Engineer: The target is a TetR family transcriptional regulator from Actinomycetes, possibly a single domain: MRADTRTRIQEVALRLFTEQGYEATSLREIAEELGVTKAALYYHFKTKDDIVASLVDLRVAEIEELVEWARARPKTSATRHELLERYAANLTRPSHLEVTRFLERNQTALREHPKLIKMREAMLALRAELSEPGATPVERISRSLALFALHAGKWMTAQDGLTDDEIAEASMEVARRLADM

The starting minibinder is: SLRERLLRELDDYDGSDFDDLKRRLNRAMNEEYDRQGGSSEEAKIYQSILFFLPLMVDDPDAFVSFFKFFVSL

Computed backbone of the complex, before any changes:
């Protein structure tokens, strides 16, 4: 049988939120699109906010796991490189891209959402793990810029005609170099 | 153009109500994204900047300066 009504609700909601906006989408529309009753939808999610929370939870857990992984290791060049590689790999997964795009489009409507606040806090904690307590100012700046480079590569080369793969590869090379300073 | 609209919003920002500035920027980006049927790479890039830049820059004036820099590229 179609096993997972919860997952189907999440998928339909994400699509509608992305296509027409979070504020413009109602629980009724989601139920209608999926072909289920409002009661069946309410069994899984009481509000749009509950659906948003569920979409963000996996993202937060992934970031928190990476933070915990980094905390369990000495802060060496090899650890920083692996941290950056794992973070970048998460950014490019298709499910990551869809949820991230939803959050980007709706960021101002959701800015006070508890799960989004928690995700931002987890990302700041991840940044903090790139430097040991005794790191010099140059080291701290360089390692913060390393994480930033994984996002900024596309922003800085938008007009250069590079493919997504070329940008990702170049951004990672820049990030590795900054992390070694 | 979207770029020109964003730069006007950033230039007009007087240091008050940073949240309202972000709302106006994001609205402009969403309107352009929707106008192009979900295919505006420009709007996607600017929204990514709006979302991720605060991880590195938490001061509103610095944010405005960096955002202008990226939009001007």
């Amino acid at each position: 049988m179609r096993a997972d009504t919860r997952t189907r609700i999440q998928e339909v909601a994400l699509r509608l939120f992305t296509e027409q906006g979070y504020e413009a989408t109602s629980l009724r529309e989601i139920a209608e699109e999926l072909g289920v009753t409002k009661a069946a939808l309410y069994y899984h999610f009481k509000t749009k906010d509950d659906i948003v929370a569920s979409l963000v939870d996996l993202r937060v857990a992934e970031i928190e796991e990476l933070v915990e992984w980094a905390r369990a290791r000495p802060k060496t060049s090899a650890t920083r490189h692996e941290l950056l590689e794992r973070y970048a790999a998460n950014l490019t997964r298709p499910s990551h891209l869809e949820v991230t795009r939803f959050l980007e489009r709706n960021q101002t409507a959701l800015r006070e959402h508890p799960k989004l606040i928690k995700m931002r806090e987890a990302m700041l904690a991840l940044r903090a793990e790139l430097s040991e307590p005794g790191a010099t100012p140059v080291e701290r700046i360089s390692r913060s810029l390393a994480l930033f480079a994984l996002h900024a590569g596309k922003w800085m080369t938008a007009q250069d005609g590079l493919t997504d793969d070329e940008i990702a590869e170049a951004s990672m090379e820049v990030a590795r170099r900054l992390a070694d300073m | 153009s979207l770029r020109e609209r964003l730069l006007r919003e950033l230039d007009d920002y007087d240091g008050s109500d940073f949240d309202d500035l972000k709302r106006r920027l994001n609205r402009a980006m969403n309107e352009e994204y929707d106008r192009q049927g979900g295919s505006s790479e420009e709007a996607k890039i600017y929204q990514s900047i709006l979302f991720f830049l605060p991880l590195m820059v938490d001061d509103p004036d610095a944010f405005v300066s960096f955002f202008k820099f990226f939009v001007s590229l």

How does it sit?

Analyst: Every structure and binding outcome here is computed, not measured. The binder's third helix lays Ile45, Ile49 and Phe52 against target Trp155, Phe51 against Leu103 and Leu116, and Met56 against Phe148. Its second helix is more polar, with Asp19 and Asp34 forming salt bridges to target Arg111 and Arg105.

Engineer: Which way does affinity move with glutamate in place of Asp34 and phenylalanine in place of Leu73?

Analyst: Downward, by prediction. Binder Asp34 pairs with target Arg105, and Leu73 touches target Met156. Both substitutions add size, but the variant cannot be placed reliably, so contacts don't explain the drop.

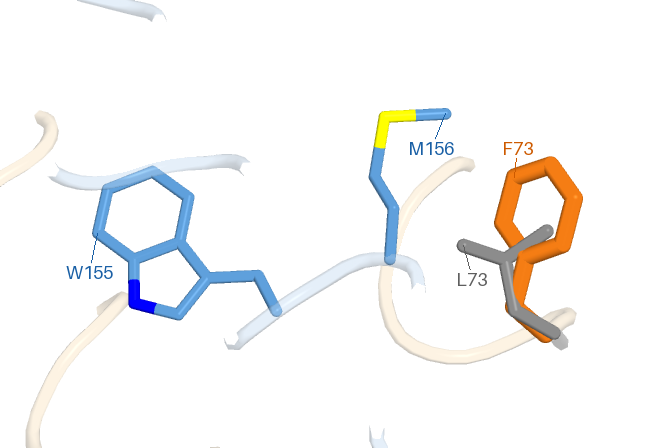
Phenylalanine in place of Leu73 near target Trp155 and Met156, with the old side chain gray, the new orange and target residues blue. In every panel, a dashed line is a polar contact in that particular model; the text follows the consensus of the predictions, so the two can differ.

Engineer: Tell me whether tyrosine in place of Leu50, with isoleucine in place of Leu55, improves affinity.

Analyst: No, predicted affinity is steady. Tyr50 still meets target Gln107, while Ile55 keeps target Met123 but trades Leu124 and Arg127 for Met119. Backbone hydrogen bonds appear along the binder's third helix as second-helix contacts disappear, perhaps cancelling out. Neither substitution is kept.

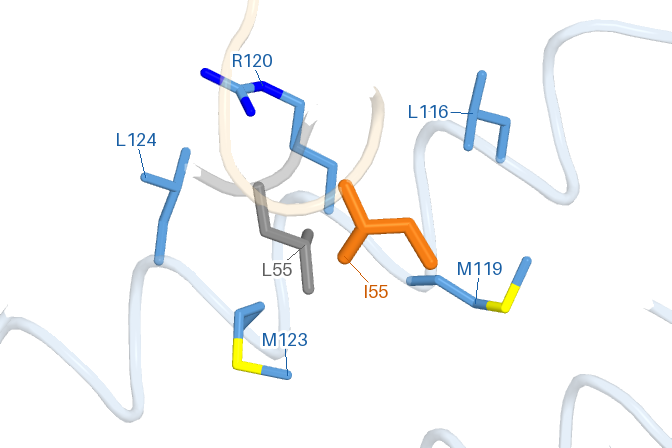
Isoleucine in place of Leu55, near target Met119, Met123 and Leu124.

Engineer: True or false: with arginine in place of Asp34 and leucine in place of Phe70, binding falls short of the running best.

Analyst: True, it is predicted to bind less well, and its placement is uncertain. Arginine could repel target Arg105, and leucine offers less surface than Phe70 to target Phe148 and Trp155. Either might be responsible.

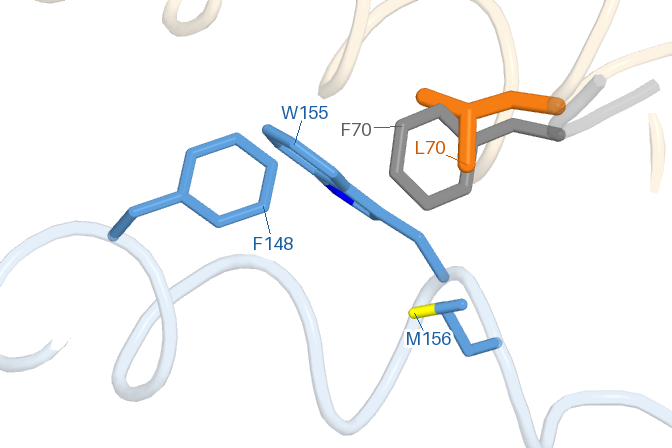
Leucine in place of Phe70, near target Phe148, Trp155 and Met156.

Engineer: Claim: tyrosine in place of Asn30, with glutamate in place of Ile49, binds about as well as the running best.

Analyst: False; modelled binding is far worse, with no dependable bound arrangement. The substitutions remove the amide that hydrogen-bonds to target Arg105 and put a charge where isoleucine covers target Trp155. Both could be costly.

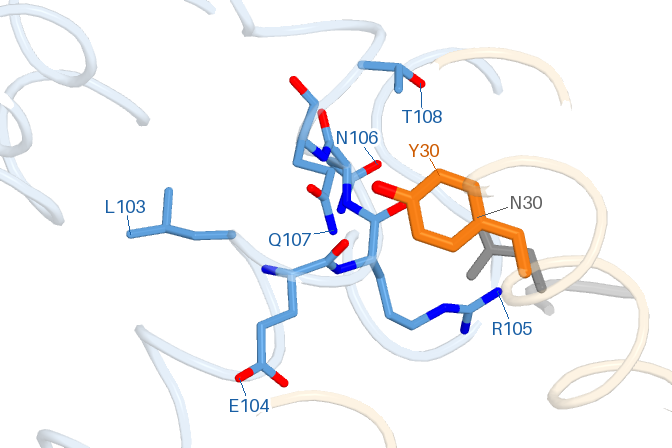
Tyrosine in place of Asn30, overlaid on the earlier design's pose near target Arg105 and Gln107.

Engineer: Where does affinity go with phenylalanine in place of Arg23 and methionine in place of Lys44?

Analyst: Nowhere; the prediction stays put. Met44 lies against target Arg101 as lysine does, suggesting that a long chain suffices. Phe23 only grazes target Thr108, which binder Asn26 now contacts. The start remains the running best.

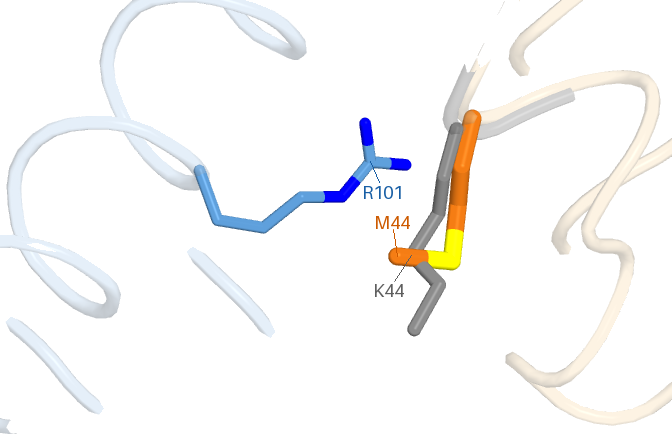
Methionine in place of Lys44, beside target Arg101.

Engineer: Does lysine in place of Gln47 improve affinity?

Analyst: No, computed affinity drops. Gln47 hydrogen-bonds to target Arg101 and rests against Arg105. Lysine's contacts can't be assigned with confidence, but a positive charge near two arginines is probably unwelcome.

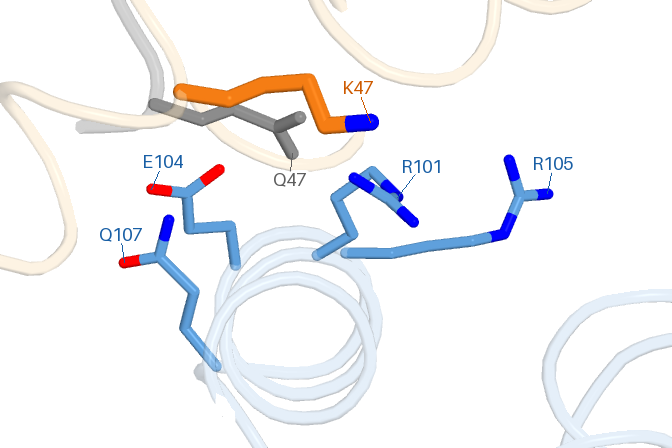
Lysine in place of Gln47, near target Arg101, Arg105 and Gln107.

Engineer: True or false: with phenylalanine in place of Met56, the binder no longer binds as well as the running best.

Analyst: False; it is predicted to bind better. Methionine touches target Ser144 and Phe148, whereas the ring reaches Arg127, Leu147, Phe148 and His151. That broader aromatic packing seems to outweigh binder Leu53 losing touch with Phe148. This becomes the running best.

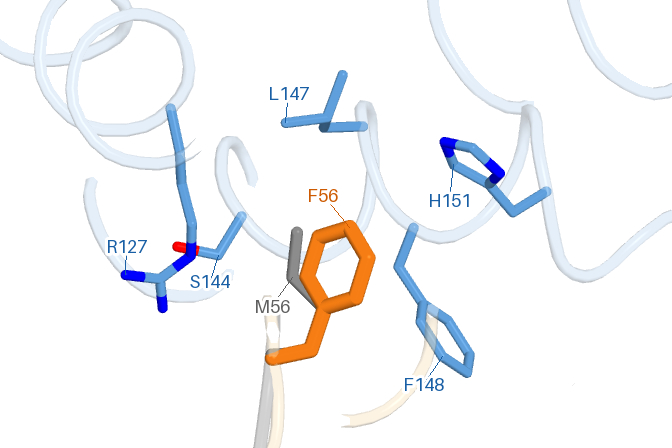
Phenylalanine in place of Met56, among target Arg127, Leu147, Phe148 and His151.

Engineer: Claim: glutamine in place of Asn26, with methionine in place of Phe56, leaves binding about equal.

Analyst: False; predicted binding is far worse. Met56 lacks the ring's contact with target His151. Gln26 adds hydrogen bonds to target Glu104 and Gln107, but binder Asn30 and Gln47 lose bonds of their own. The previous step implicates the lost ring, and glutamine may add to the cost.

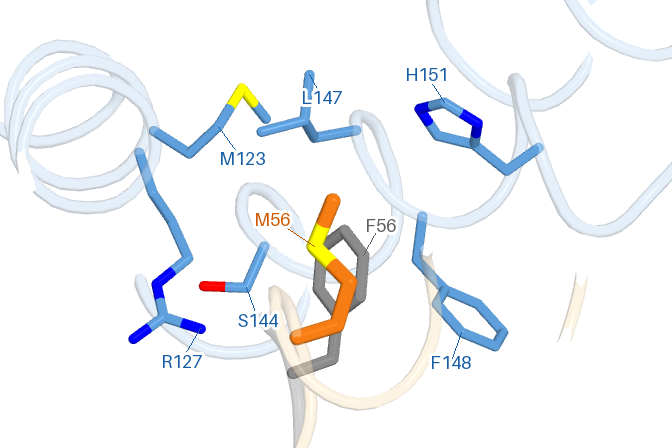
Methionine in place of Phe56, near target Arg127, Leu147, Phe148 and His151.

Engineer: Which direction does affinity take with aspartate in place of Arg23 and asparagine in place of Pro54?

Analyst: Downward, in the model. Asp23 turns a like-charge encounter with target Arg111 into a salt bridge. However, position 54 swaps a backbone hydrogen bond with target Arg120 for a bond to Gln107, and binder Phe52 and Leu55 leave target Met123. Losing the rigid proline may unsettle that packing.

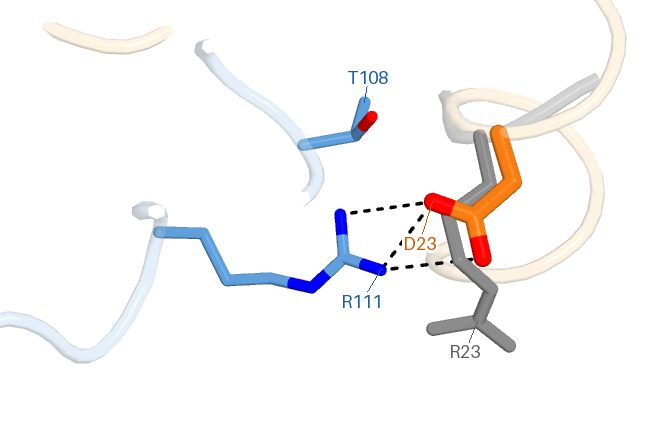
Aspartate in place of Arg23, near target Thr108 and Arg111.

Engineer: Tell me whether tyrosine in place of Ile49 improves affinity.

Analyst: No, predicted affinity drops sharply. Tyr49 still touches target Trp155, but binder Phe56 loses target His151, and binder Phe70 loses target Phe148 and Met156. The bulkier side chain appears to disturb its neighbours.

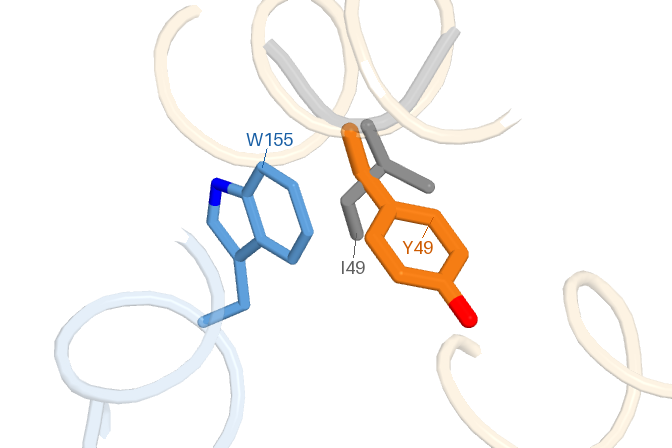
Tyrosine in place of Ile49, beside target Trp155.

Engineer: True or false: glutamine in place of Asn26, with asparagine in place of Phe56, weakens binding.

Analyst: True, it is expected to bind far less well. Asn56 hydrogen-bonds to target Arg127 and touches Phe148 but gives up Leu147 and His151. Gln26 again gains bonds while its neighbours lose them. New polar contacts apparently don't compensate, though the blame can't be divided.

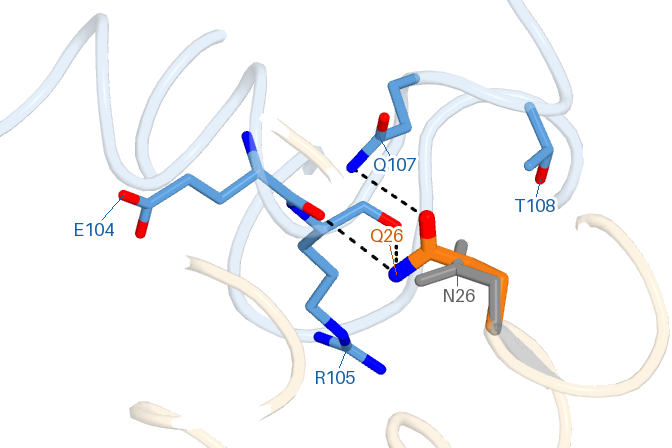
Glutamine in place of Asn26, near target Glu104, Arg105, Gln107 and Thr108.

Engineer: Claim: a variant with lysine in place of Phe51 and the running best bind about equally.

Analyst: False; the variant is predicted to bind far worse and has no trustworthy placement. Phe51 nestles among target Leu103, Glu104, Gln107 and Met119. Lysine would probably sacrifice the ring's packing and bury a charge.

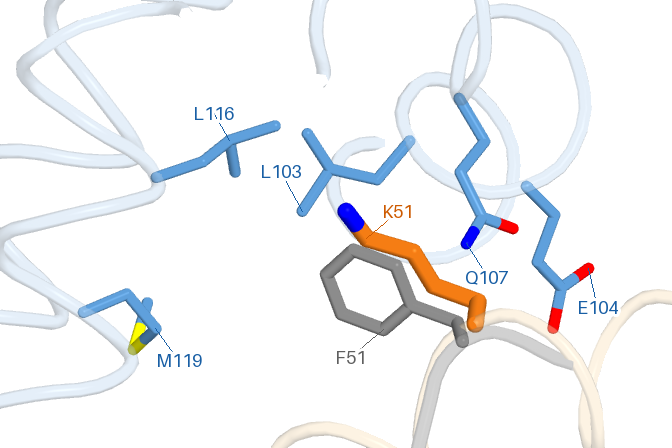
Lysine in place of Phe51, near target Leu103, Glu104, Gln107 and Met119.

Engineer: Which way does affinity move with tryptophan in place of Lys44 and tyrosine in place of Phe56?

Analyst: Steeply downward, as computed. Trp44 keeps target Arg101 and adds a hydrogen bond to Glu104. Tyr56 bonds to the backbone of target Phe148 but loses Leu147 and His151. Its hydroxyl may shift the ring, although tryptophan could also be at fault.

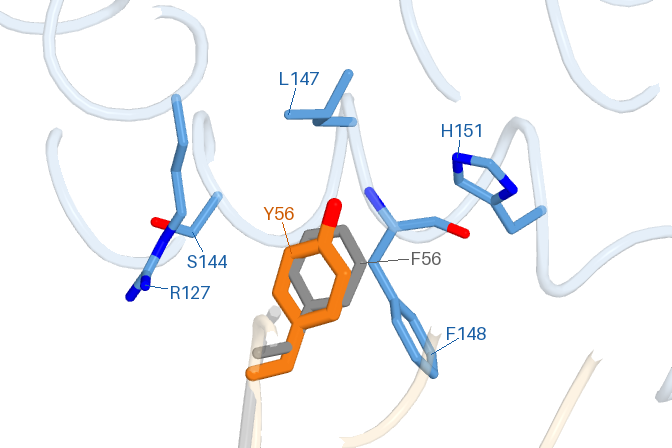
Tyrosine in place of Phe56, near target Arg127, Leu147, Phe148 and His151.

Engineer: Does aspartate in place of Arg23, with arginine in place of Ile45, improve affinity?

Analyst: Yes, predicted affinity improves, and both substitutions join the running best. Asp23 again pairs with target Arg111, while Arg45 retains isoleucine's contacts with target Trp155 and Ala158. Relieved repulsion is a plausible reason, which would point to Asn54 in the earlier pairing, but no step isolates these substitutions.

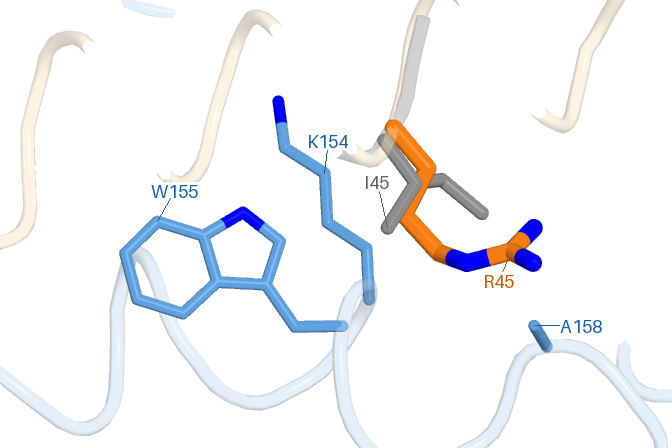
Arginine in place of Ile45, near target Lys154, Trp155 and Ala158.

Engineer: True or false: with lysine in place of Ile49 and valine in place of Phe56, binding falls below the running best.

Analyst: True, modelled binding is far weaker. Lys49 brings a charge beside target Trp155, which binder Phe70 no longer touches. Val56 reaches only target Ser144 and Phe148. Polar gains elsewhere seemingly cannot replace the lost packing.

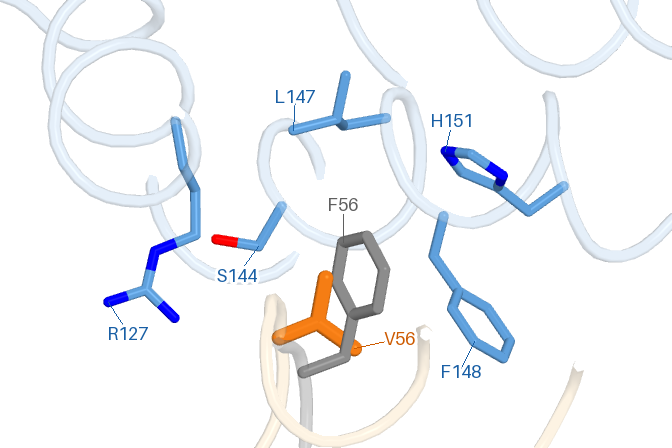
Valine in place of Phe56, near target Ser144, Phe148 and His151.

Engineer: Which design is best overall?

Analyst: The one carrying Asp23, Arg45 and Phe56, predicted to bind far better than the start, with a confidently modelled interface: SLRERLLRELDDYDGSDFDDLKDRLNRAMNEEYDRQGGSSEEAKRYQSILFFLPLFVDDPDAFVSFFKFFVSL

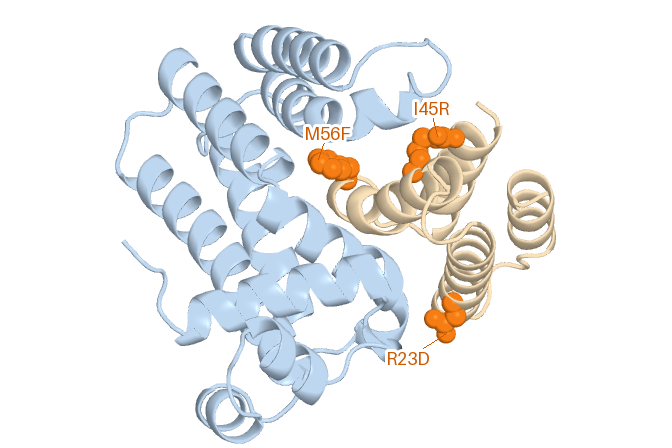
The final complex, with the target pale blue, the binder pale orange and side chains that differ from the start as orange spheres.

Engineer: What does this target want from a binder?

Analyst: The predictions favor a nonpolar centre: binder Phe51 against target Leu103, Phe56 against target Leu147, Phe148 and His151, and compact Ile49 on target Trp155, alongside binder Phe52 and Phe70. Around it, they favor amides and acids facing the target's arginines: Gln47 at Arg101, Asn30 and Asp34 at Arg105, and Asp19 and Asp23 at Arg111. Binder position 45 accepts arginine.

They disfavor lysine at binder positions 47 and 51 and tyrosine at 49. Less certainly, because the evidence comes from paired substitutions, they discourage charge at 49, small or polar side chains at 56, lengthening Asn26 and replacing Pro54. Extra hydrogen bonds appear to be a poor trade when the central packing suffers.